The starting design is an 86-residue helical minibinder that lays its third, fourth and fifth helices against a pentapeptide repeat-containing protein from Okeania sp. SIO2B3.

Target: MDANELLQRYSAGERNFTGINLKGANISGSNPMEDIFVFDVDLSEINLSGSDLTGAILAGANLSGANFSNANLSRSDLSHCNLTNVNLSYVNLSYACLDVAKFWNTDLSNTQLYCASIIQTQLAKTLVLGAKNFRTVDWTGTKMTNIVLDDGTIINCDHDW

Starting design: MAERVVERLKELGIEEKYGGEPLELARKIVELEEEWLEAIKNGDEEKAFRKYGEMRFVVYQLQKRQPDEVVDAVFEAIMKVKHELR

Co-folded model of the target and the binder:
Amino acid sequence: MDANELLQRYSAGERNFTGINLKGANISGSNPMEDIFVFDVDLSEINLSGSDLTGAILAGANLSGANFSNANLSRSDLSHCNLTNVNLSYVNLSYACLDVAKFWNTDLSNTQLYCASIIQTQLAKTLVLGAKNFRTVDWTGTKMTNIVLDDGTIINCDHDW
Amino acid sequence: MAERVVERLKELGIEEKYGGEPLELARKIVELEEEWLEAIKNGDEEKAFRKYGEMRFVVYQLQKRQPDEVVDAVFEAIMKVKHELR
């Protein structure tokens, strides 16, 4: 399945896209040099659980309420996404970019975060228990409120952790 | 920072095996990120938006032109240099 087919089926009312292959798909369709902040792609409530989204470009998309549980999002671009109420549990986020994404009531439990980038955002009401390689993530400029790590550490910071 | 990232990539043999392009793109990524973050500090929203987009474009070039192992090495080098300077 390619990005155009996904968007067409979604606009027709489909929400269940479990276990599909969207590897390398440019779903946002943006030119990063000119339109990186285009927010007109809406994939709210989409079910992409178990899907292969390796290297996919989702930058700027509204993903509120989406389910990515058990998906592979390694090397993907989720920058500027709305991740409110998103299930990212058990997701591979190695080398993914989540800079400037909105996190509210987001489930990052049991994710693989090795070398992910989460710059200039805020983690509030966000679950990270079981996440691997949390300390390798680039948290530059990211505010954390009541973030509980597996060792019992509670992070409350306004700046780089 | 850019120079230390480039030095680390040289130490890993990236230039010898893959040429100078990964090092050049890594330098641009780091420099553009620094300009982006500086624009945020200065409250220059237009410049911040533009610089972030320029940086993402260079990342996209790296990802299209280089094998995954090179792309991963670049991001690992950036991550590790940032932790050393922290």
């Amino acid at each position: 399945m390619d990005a155009n087919e996904l968007l067409q089926r979604y606009s027709a009312g489909e929400r269940n896209f479990t276990g599909i292959n969207l590897k390398g798909a440019n779903i946002s369709g943006s030119n990063p040099m000119e339109d990186i902040f285009v927010f007109d792609v809406d994939l709210s409530e989409i079910n992409l659980s178990g899907s292969d989204l390796t290297g996919a470009i989702l930058a700027g998309a509204n993903l509120s309420g989406a389910n990515f549980s058990n998906a592979n999002l390694s090397r993907s671009d989720l920058s500027h996404c709305n991740l409110t109420n998103v299930n990212l549990s058990y997701v591979n986020l190695s080398y993914a970019c989540l800079d400037v994404a909105k996190f509210w009531n987001t489930d990052l439990s049991n994710t693989q975060l090795y070398c992910a980038s989460i710059i200039q955002t805020q983690l509030a009401k966000t679950l990270v228990l079981g996440a691997k390689n949390f300390r390798t993530v680039d948290w530059t400029g990211t505010k954390m409120t009541n973030i509980v790590l597996d060792d019992g550490t509670i992070i409350n910071c306004d700046h780089d952790w | 920072m850019a120079e230390r990232v480039v030095e680390r990539l040289k130490e890993l043999g990236i230039e010898e095996k893959y040429g100078g392009e990964p090092l050049e793109l890594a330098r641009k990524i780091v420099e553009l990120e620094e300009e982006w973050l500086e624009a945020i500090k200065n409250g220059d929203e237009e410049k911040a938006f533009r610089k972030y987009g320029e940086m993402r474009f260079v990342v996209y070039q790296l990802q299209k032109r280089q094998p995954d192992e090179v792309v991963d090495a670049v991001f690992e080098a950036i991550m590790k240099v940032k932790h050393e300077l922290r």

On helix 3, the binder's Trp36 rests against target Val100, Ile119 and Gln120. Helix 4 presents several aromatic side chains, and its Arg56 pairs with target Asp77. On helix 5, Asp68 and Asp72 form salt bridges with target Arg75, and Lys82 forms one with target Asp138. Nothing here is measured in a lab: all structures are computed, and each effect is judged from the predicted interface. Every mutation is made in the binder, on the running best.

The first mutant is Tyr60→Ala, on helix 4, where the tyrosine packs against target Ile57. It is predicted to bind worse and is dropped. Alanine keeps no steady contact, and although binder Phe75 now reaches target Tyr95, that apparently cannot replace the missing ring.

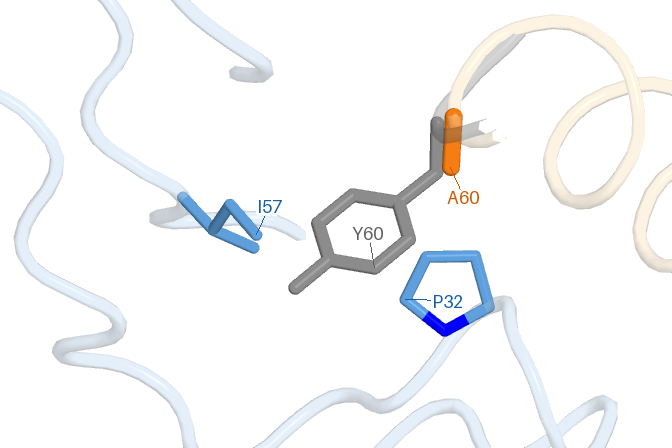
Tyr60→Ala near target Pro32 and Ile57, with the old side chain in gray, the new one in orange and target residues in blue. These views use one predicted model apiece and draw its polar contacts as dashes; the text goes by what most predictions agree on, which may be fewer bonds.

Phe49→Leu changes a helix 4 ring that lies against target Ile36 and Phe37. The mutant comes out ahead in the prediction and becomes the running best. Leucine only grazes target Phe37, Phe39 and His80, so added contact does not explain the gain. A smaller hydrophobic group may simply fit more easily.

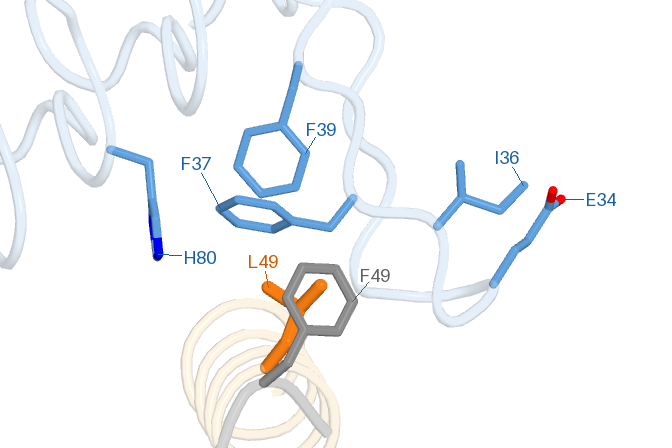
Phe49→Leu with target Glu34, Ile36, Phe37, Phe39 and His80.

Leu37→Tyr + Arg86→Tyr alters two distant sites. Leu37 on helix 3 touches target Gln120, while the terminal Arg86 leans on target Trp161 and hydrogen-bonds to its backbone. The pair is predicted to diminish binding sharply and is discarded. No reliable bound arrangement emerges, and neither tyrosine can be singled out as the cause.

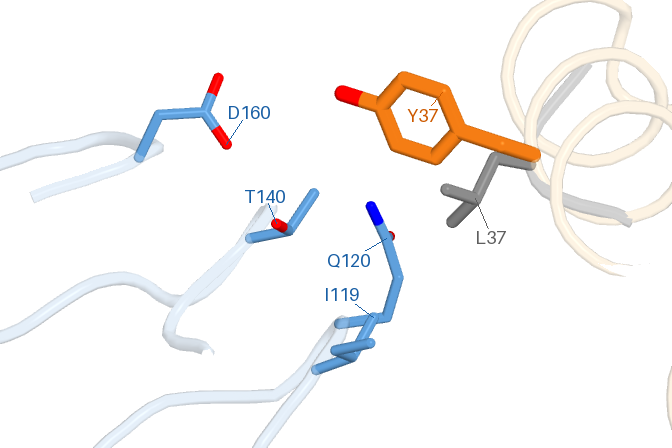
Leu37→Tyr, laid onto the earlier design's pose, near target Ile119, Gln120, Thr140 and Asp160.

Lys82→His replaces the helix 5 lysine that packs against target Asp138 and pairs with its charge. Predicted binding is far worse, so lysine stays. The mutant cannot be placed on the target with confidence. Histidine is shorter and mostly uncharged, so it probably cannot sustain the salt bridge.

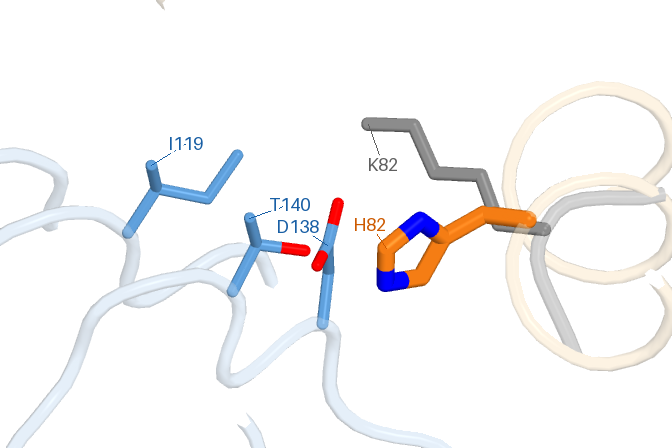
Lys82→His, laid onto the earlier design's pose, near target Ile119, Asp138 and Thr140.

Tyr52→His acts on helix 4, where the tyrosine contacts target Phe37, Ser79 and His80 and hydrogen-bonds to target Asp99. This mutant is predicted to bind much more tightly and takes over as the running best. Histidine still touches target Phe37, keeps the bond to Asp99 and adds one to His80. Its compact ring, with two nitrogens able to hydrogen-bond, seems well matched to these polar partners.

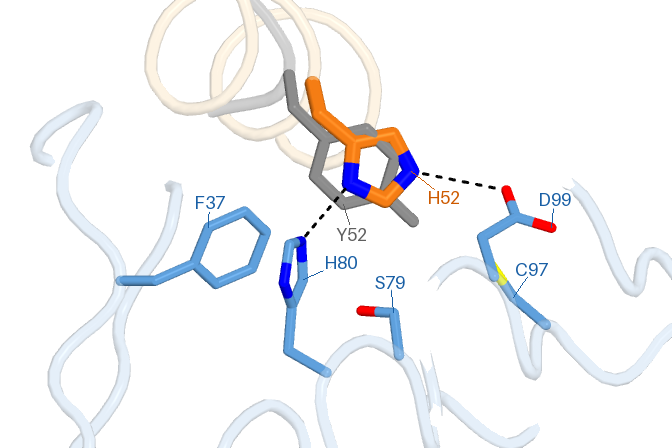
Tyr52→His among target Phe37, Ser79, His80, Cys97 and Asp99.

Glu54→Gln removes a helix 4 negative charge that sits close to target Asp35. The prediction is essentially unchanged, and glutamate is retained. Glutamine just brushes target Pro32, suggesting that any repulsion at this edge costs little.

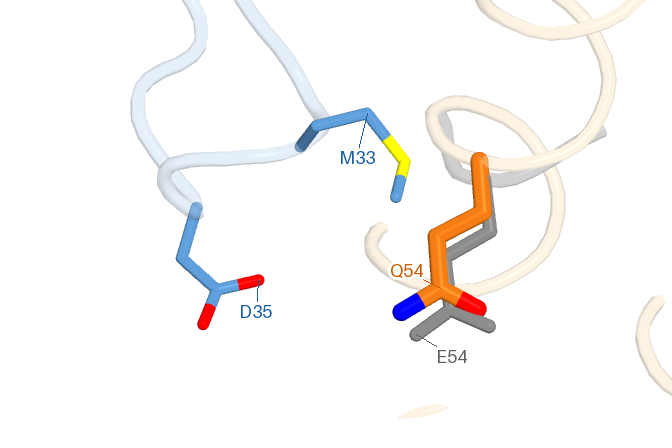
Glu54→Gln near target Met33 and Asp35.

Trp36→Phe shrinks the helix 3 ring that covers target Asp99, Val100, Ile119 and Gln120. The mutant comes out level in the prediction and is not adopted. Phenylalanine holds only Ile119 and Gln120 of those, while binder Leu37 gains packing on target Thr140 and binder Arg56 on target Asp77. These additions may offset the smaller footprint.

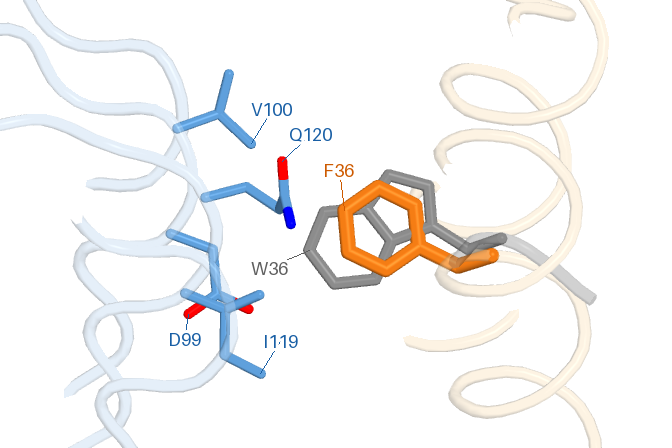
Trp36→Phe with target Asp99, Val100, Ile119 and Gln120.

Leu49→Glu puts an acid where the leucine, in the current running best, packs against target Phe37 and Phe39. It falls far behind in the prediction, and leucine remains. Glutamate scarcely reaches either ring. A carboxylate beside this hydrophobic patch likely gives up water without finding a partner.

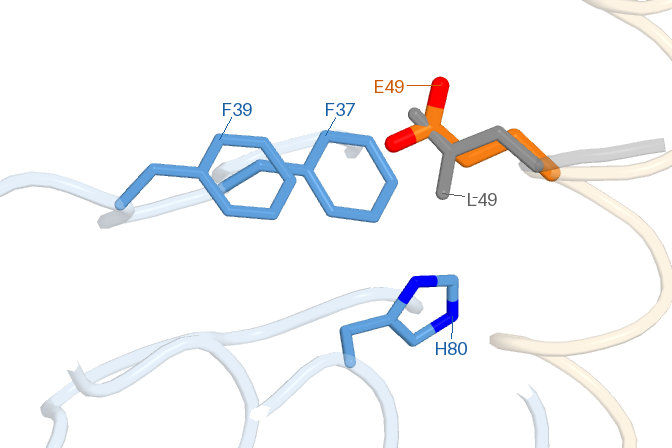
Leu49→Glu beside target Phe37, Phe39 and His80.

Lys82→Met returns to the lysine that forms a salt bridge with target Asp138. The mutation is predicted to weaken binding greatly and is rejected. Methionine still lies against the aspartate but has no charge to offer. Taken with the histidine mutant, this suggests that the position needs positive charge, and that reach alone is insufficient.

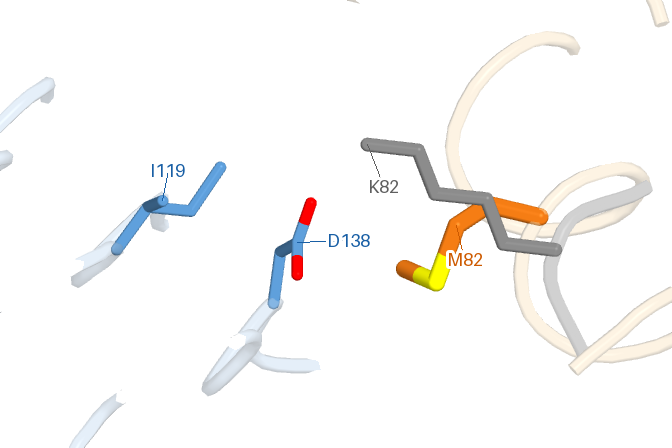
Lys82→Met near target Ile119 and Asp138.

Ile40→Val + Phe75→Leu trims two hydrophobic residues, one on helix 3 touching target Gln120 and one on helix 5 touching target Tyr95. Together they are predicted to boost binding, and both enter the running best. Each keeps its partner. Binder Arg56 gains packing on target Asp77, binder Met79 shifts from target Thr136 to Asp138, and binder Glu76 loses its hydrogen bond to target Tyr95. The smaller side chains may let the helices settle better, though their separate contributions are unknown.

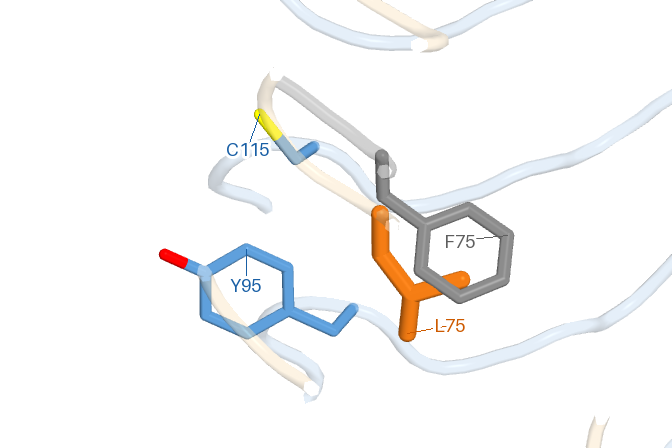
Phe75→Leu next to target Tyr95 and Cys115.

Glu33→Pro replaces a helix 3 acid lying near the like charges of target Asp99 and Asp138. The mutant is predicted to bind much more weakly and is set aside. Proline makes no lasting contact. Binder Arg50 picks up target Asp35 and Phe37, but the hydrogen bonds from binder His52 to target His80 and binder Tyr60 to target Asp77 disappear. Proline lacks a backbone NH and probably distorts the helix, outweighing any relief from repulsion.

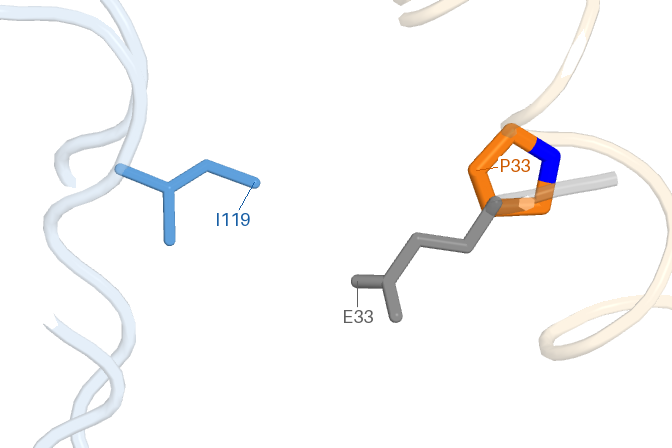
Glu33→Pro near target Ile119.

Phe57→Leu reduces a helix 4 side chain resting on target Pro32 and Met33. Predicted binding holds about steady, and phenylalanine is kept. Leucine retains only the proline contact, and binder Arg56 stops packing against target Asp77. An aromatic ring appears optional here.

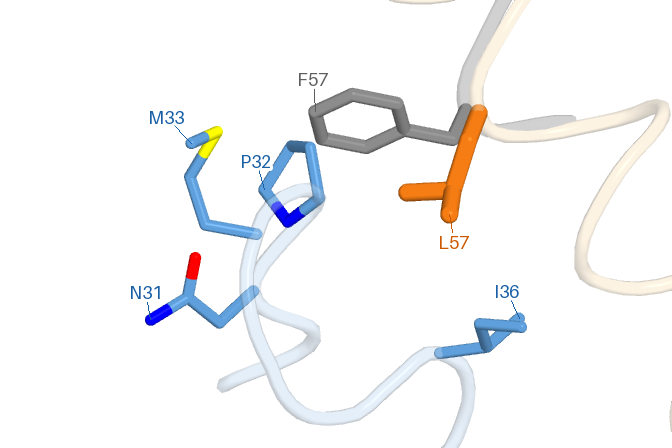
Phe57→Leu with target Asn31, Pro32, Met33 and Ile36.

Val40→Ile + Met55→Arg restores the original residue where valine touches target Gln120, and charges a helix 4 position that only skims target Asp99. The combination is predicted to bind far worse and is not carried forward. Isoleucine keeps the Gln120 contact and arginine forms a salt bridge with Asp99, while binder Tyr60 loses hold of target Asp77. Arginine might disturb the site where binder His52 already engages that same Asp99, but neither mutation is tested alone.

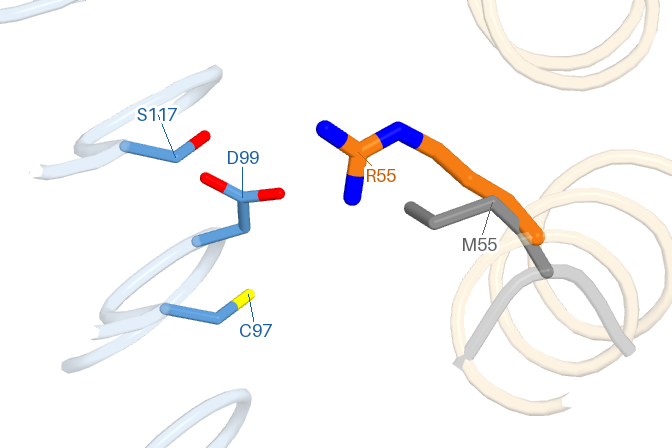
Met55→Arg near target Cys97, Asp99 and Ser117.

Gln63→Lys changes a helix 4 residue that hydrogen-bonds to the backbone of target Arg75. The prediction puts this mutant far behind, so glutamine stays. Lysine keeps the bond and also presses against the arginine. Elsewhere, binder Val40 leaves target Gln120, and binder Arg56 and Tyr60 loosen their grip on target Asp77. A positive charge so near the target's arginine may push the binder out of position.

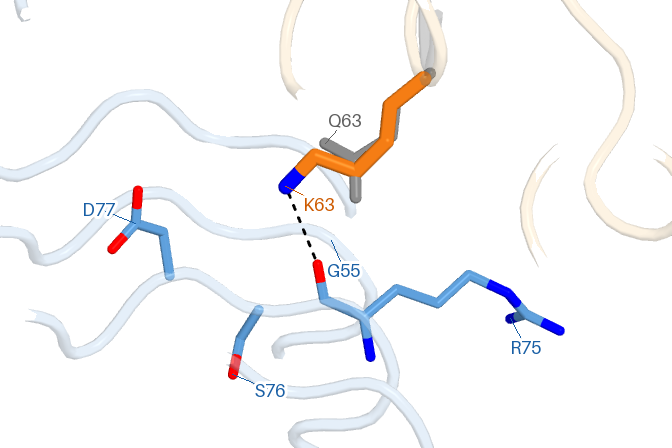
Gln63→Lys with target Gly55, Arg75, Ser76 and Asp77.

Glu54→Leu + Phe57→Leu edits helix 4 where the glutamate lightly touches target Pro32 and the phenylalanine covers target Pro32 and Met33. The pair makes no clear difference to predicted binding, and the running best stands. Leu54 now packs on both target residues and Leu57 on Met33, while binder Arg50 pairs with target Asp35. Binder His52 and Tyr60 lose their hydrogen bonds to target His80 and Asp77, so gains and losses may cancel.

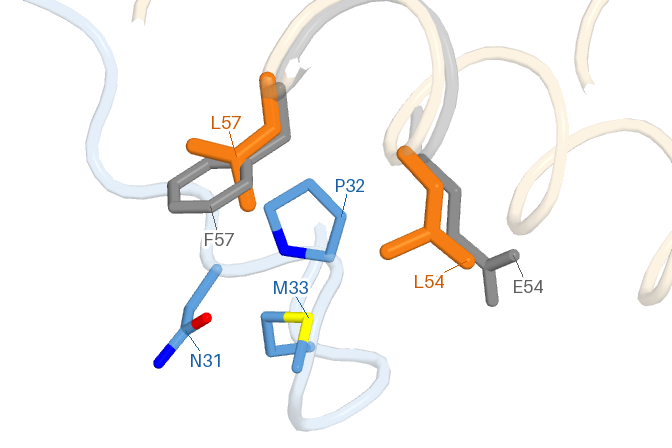
Glu54→Leu + Phe57→Leu beside target Asn31, Pro32 and Met33.

Gly53→Ala + Glu54→Asp alters two helix 4 neighbors, each in marginal contact with target Pro32. Binding is predicted to diminish steeply, and both are discarded. Alanine remains marginal and aspartate has no steady partner. The same His52 and Tyr60 hydrogen bonds vanish as in the previous mutant, so their loss alone cannot explain the drop. The added methyl may crowd the interface, or aspartate may destabilize the helix.

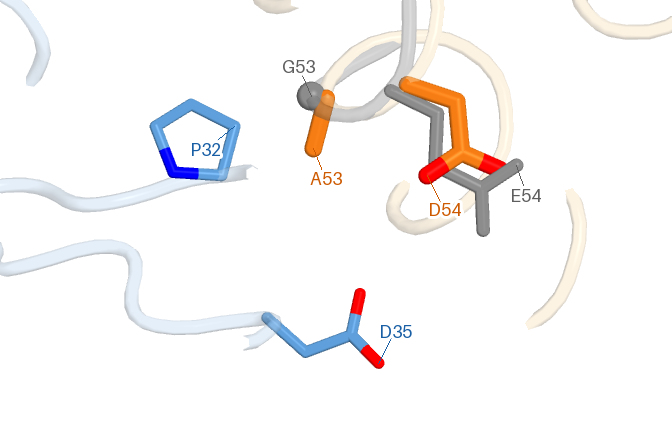
Gly53→Ala + Glu54→Asp near target Pro32 and Asp35.

The best design overall carries Ile40→Val + Phe49→Leu + Tyr52→His + Phe75→Leu. It is predicted to bind far better than the start, with a confidently modelled interface.

Final design: MAERVVERLKELGIEEKYGGEPLELARKIVELEEEWLEAVKNGDEEKALRKHGEMRFVVYQLQKRQPDEVVDAVLEAIMKVKHELR

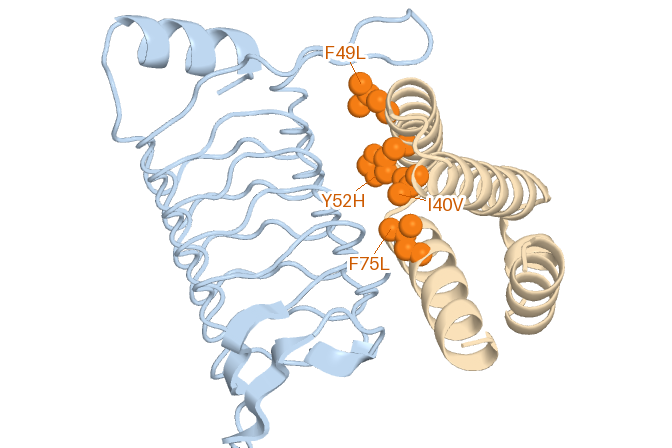
The final complex, with the target in pale blue, the binder in pale orange and the side chains that differ from the start as orange spheres.

Against this target, the predictions favor a binder with histidine at 52, hydrogen-bonding to target His80 and Asp99, and a positive lysine at 82, facing target Asp138. They prefer a large side chain at 60, where tyrosine meets target Ile57 and Asp77, and neutral glutamine at 63, beside target Arg75. The salt bridges from binder Arg56 to target Asp77 and from binder Asp68 and Asp72 to target Arg75 persist in the final model, although no mutant probes them directly.

Modest hydrophobic residues are favored for packing: leucine at 49 by the target's phenylalanines and, as a pair, valine at 40 and leucine at 75. Position 36 tolerates phenylalanine, 57 leucine and 54 glutamine. The predictions argue against an acid at 49, an uncharged residue at 82, lysine at 63, alanine at 60 and proline at 33. They also disfavor, as pairs, tyrosines at 37 and 86, Ile40 with Arg55, and Ala53 with Asp54.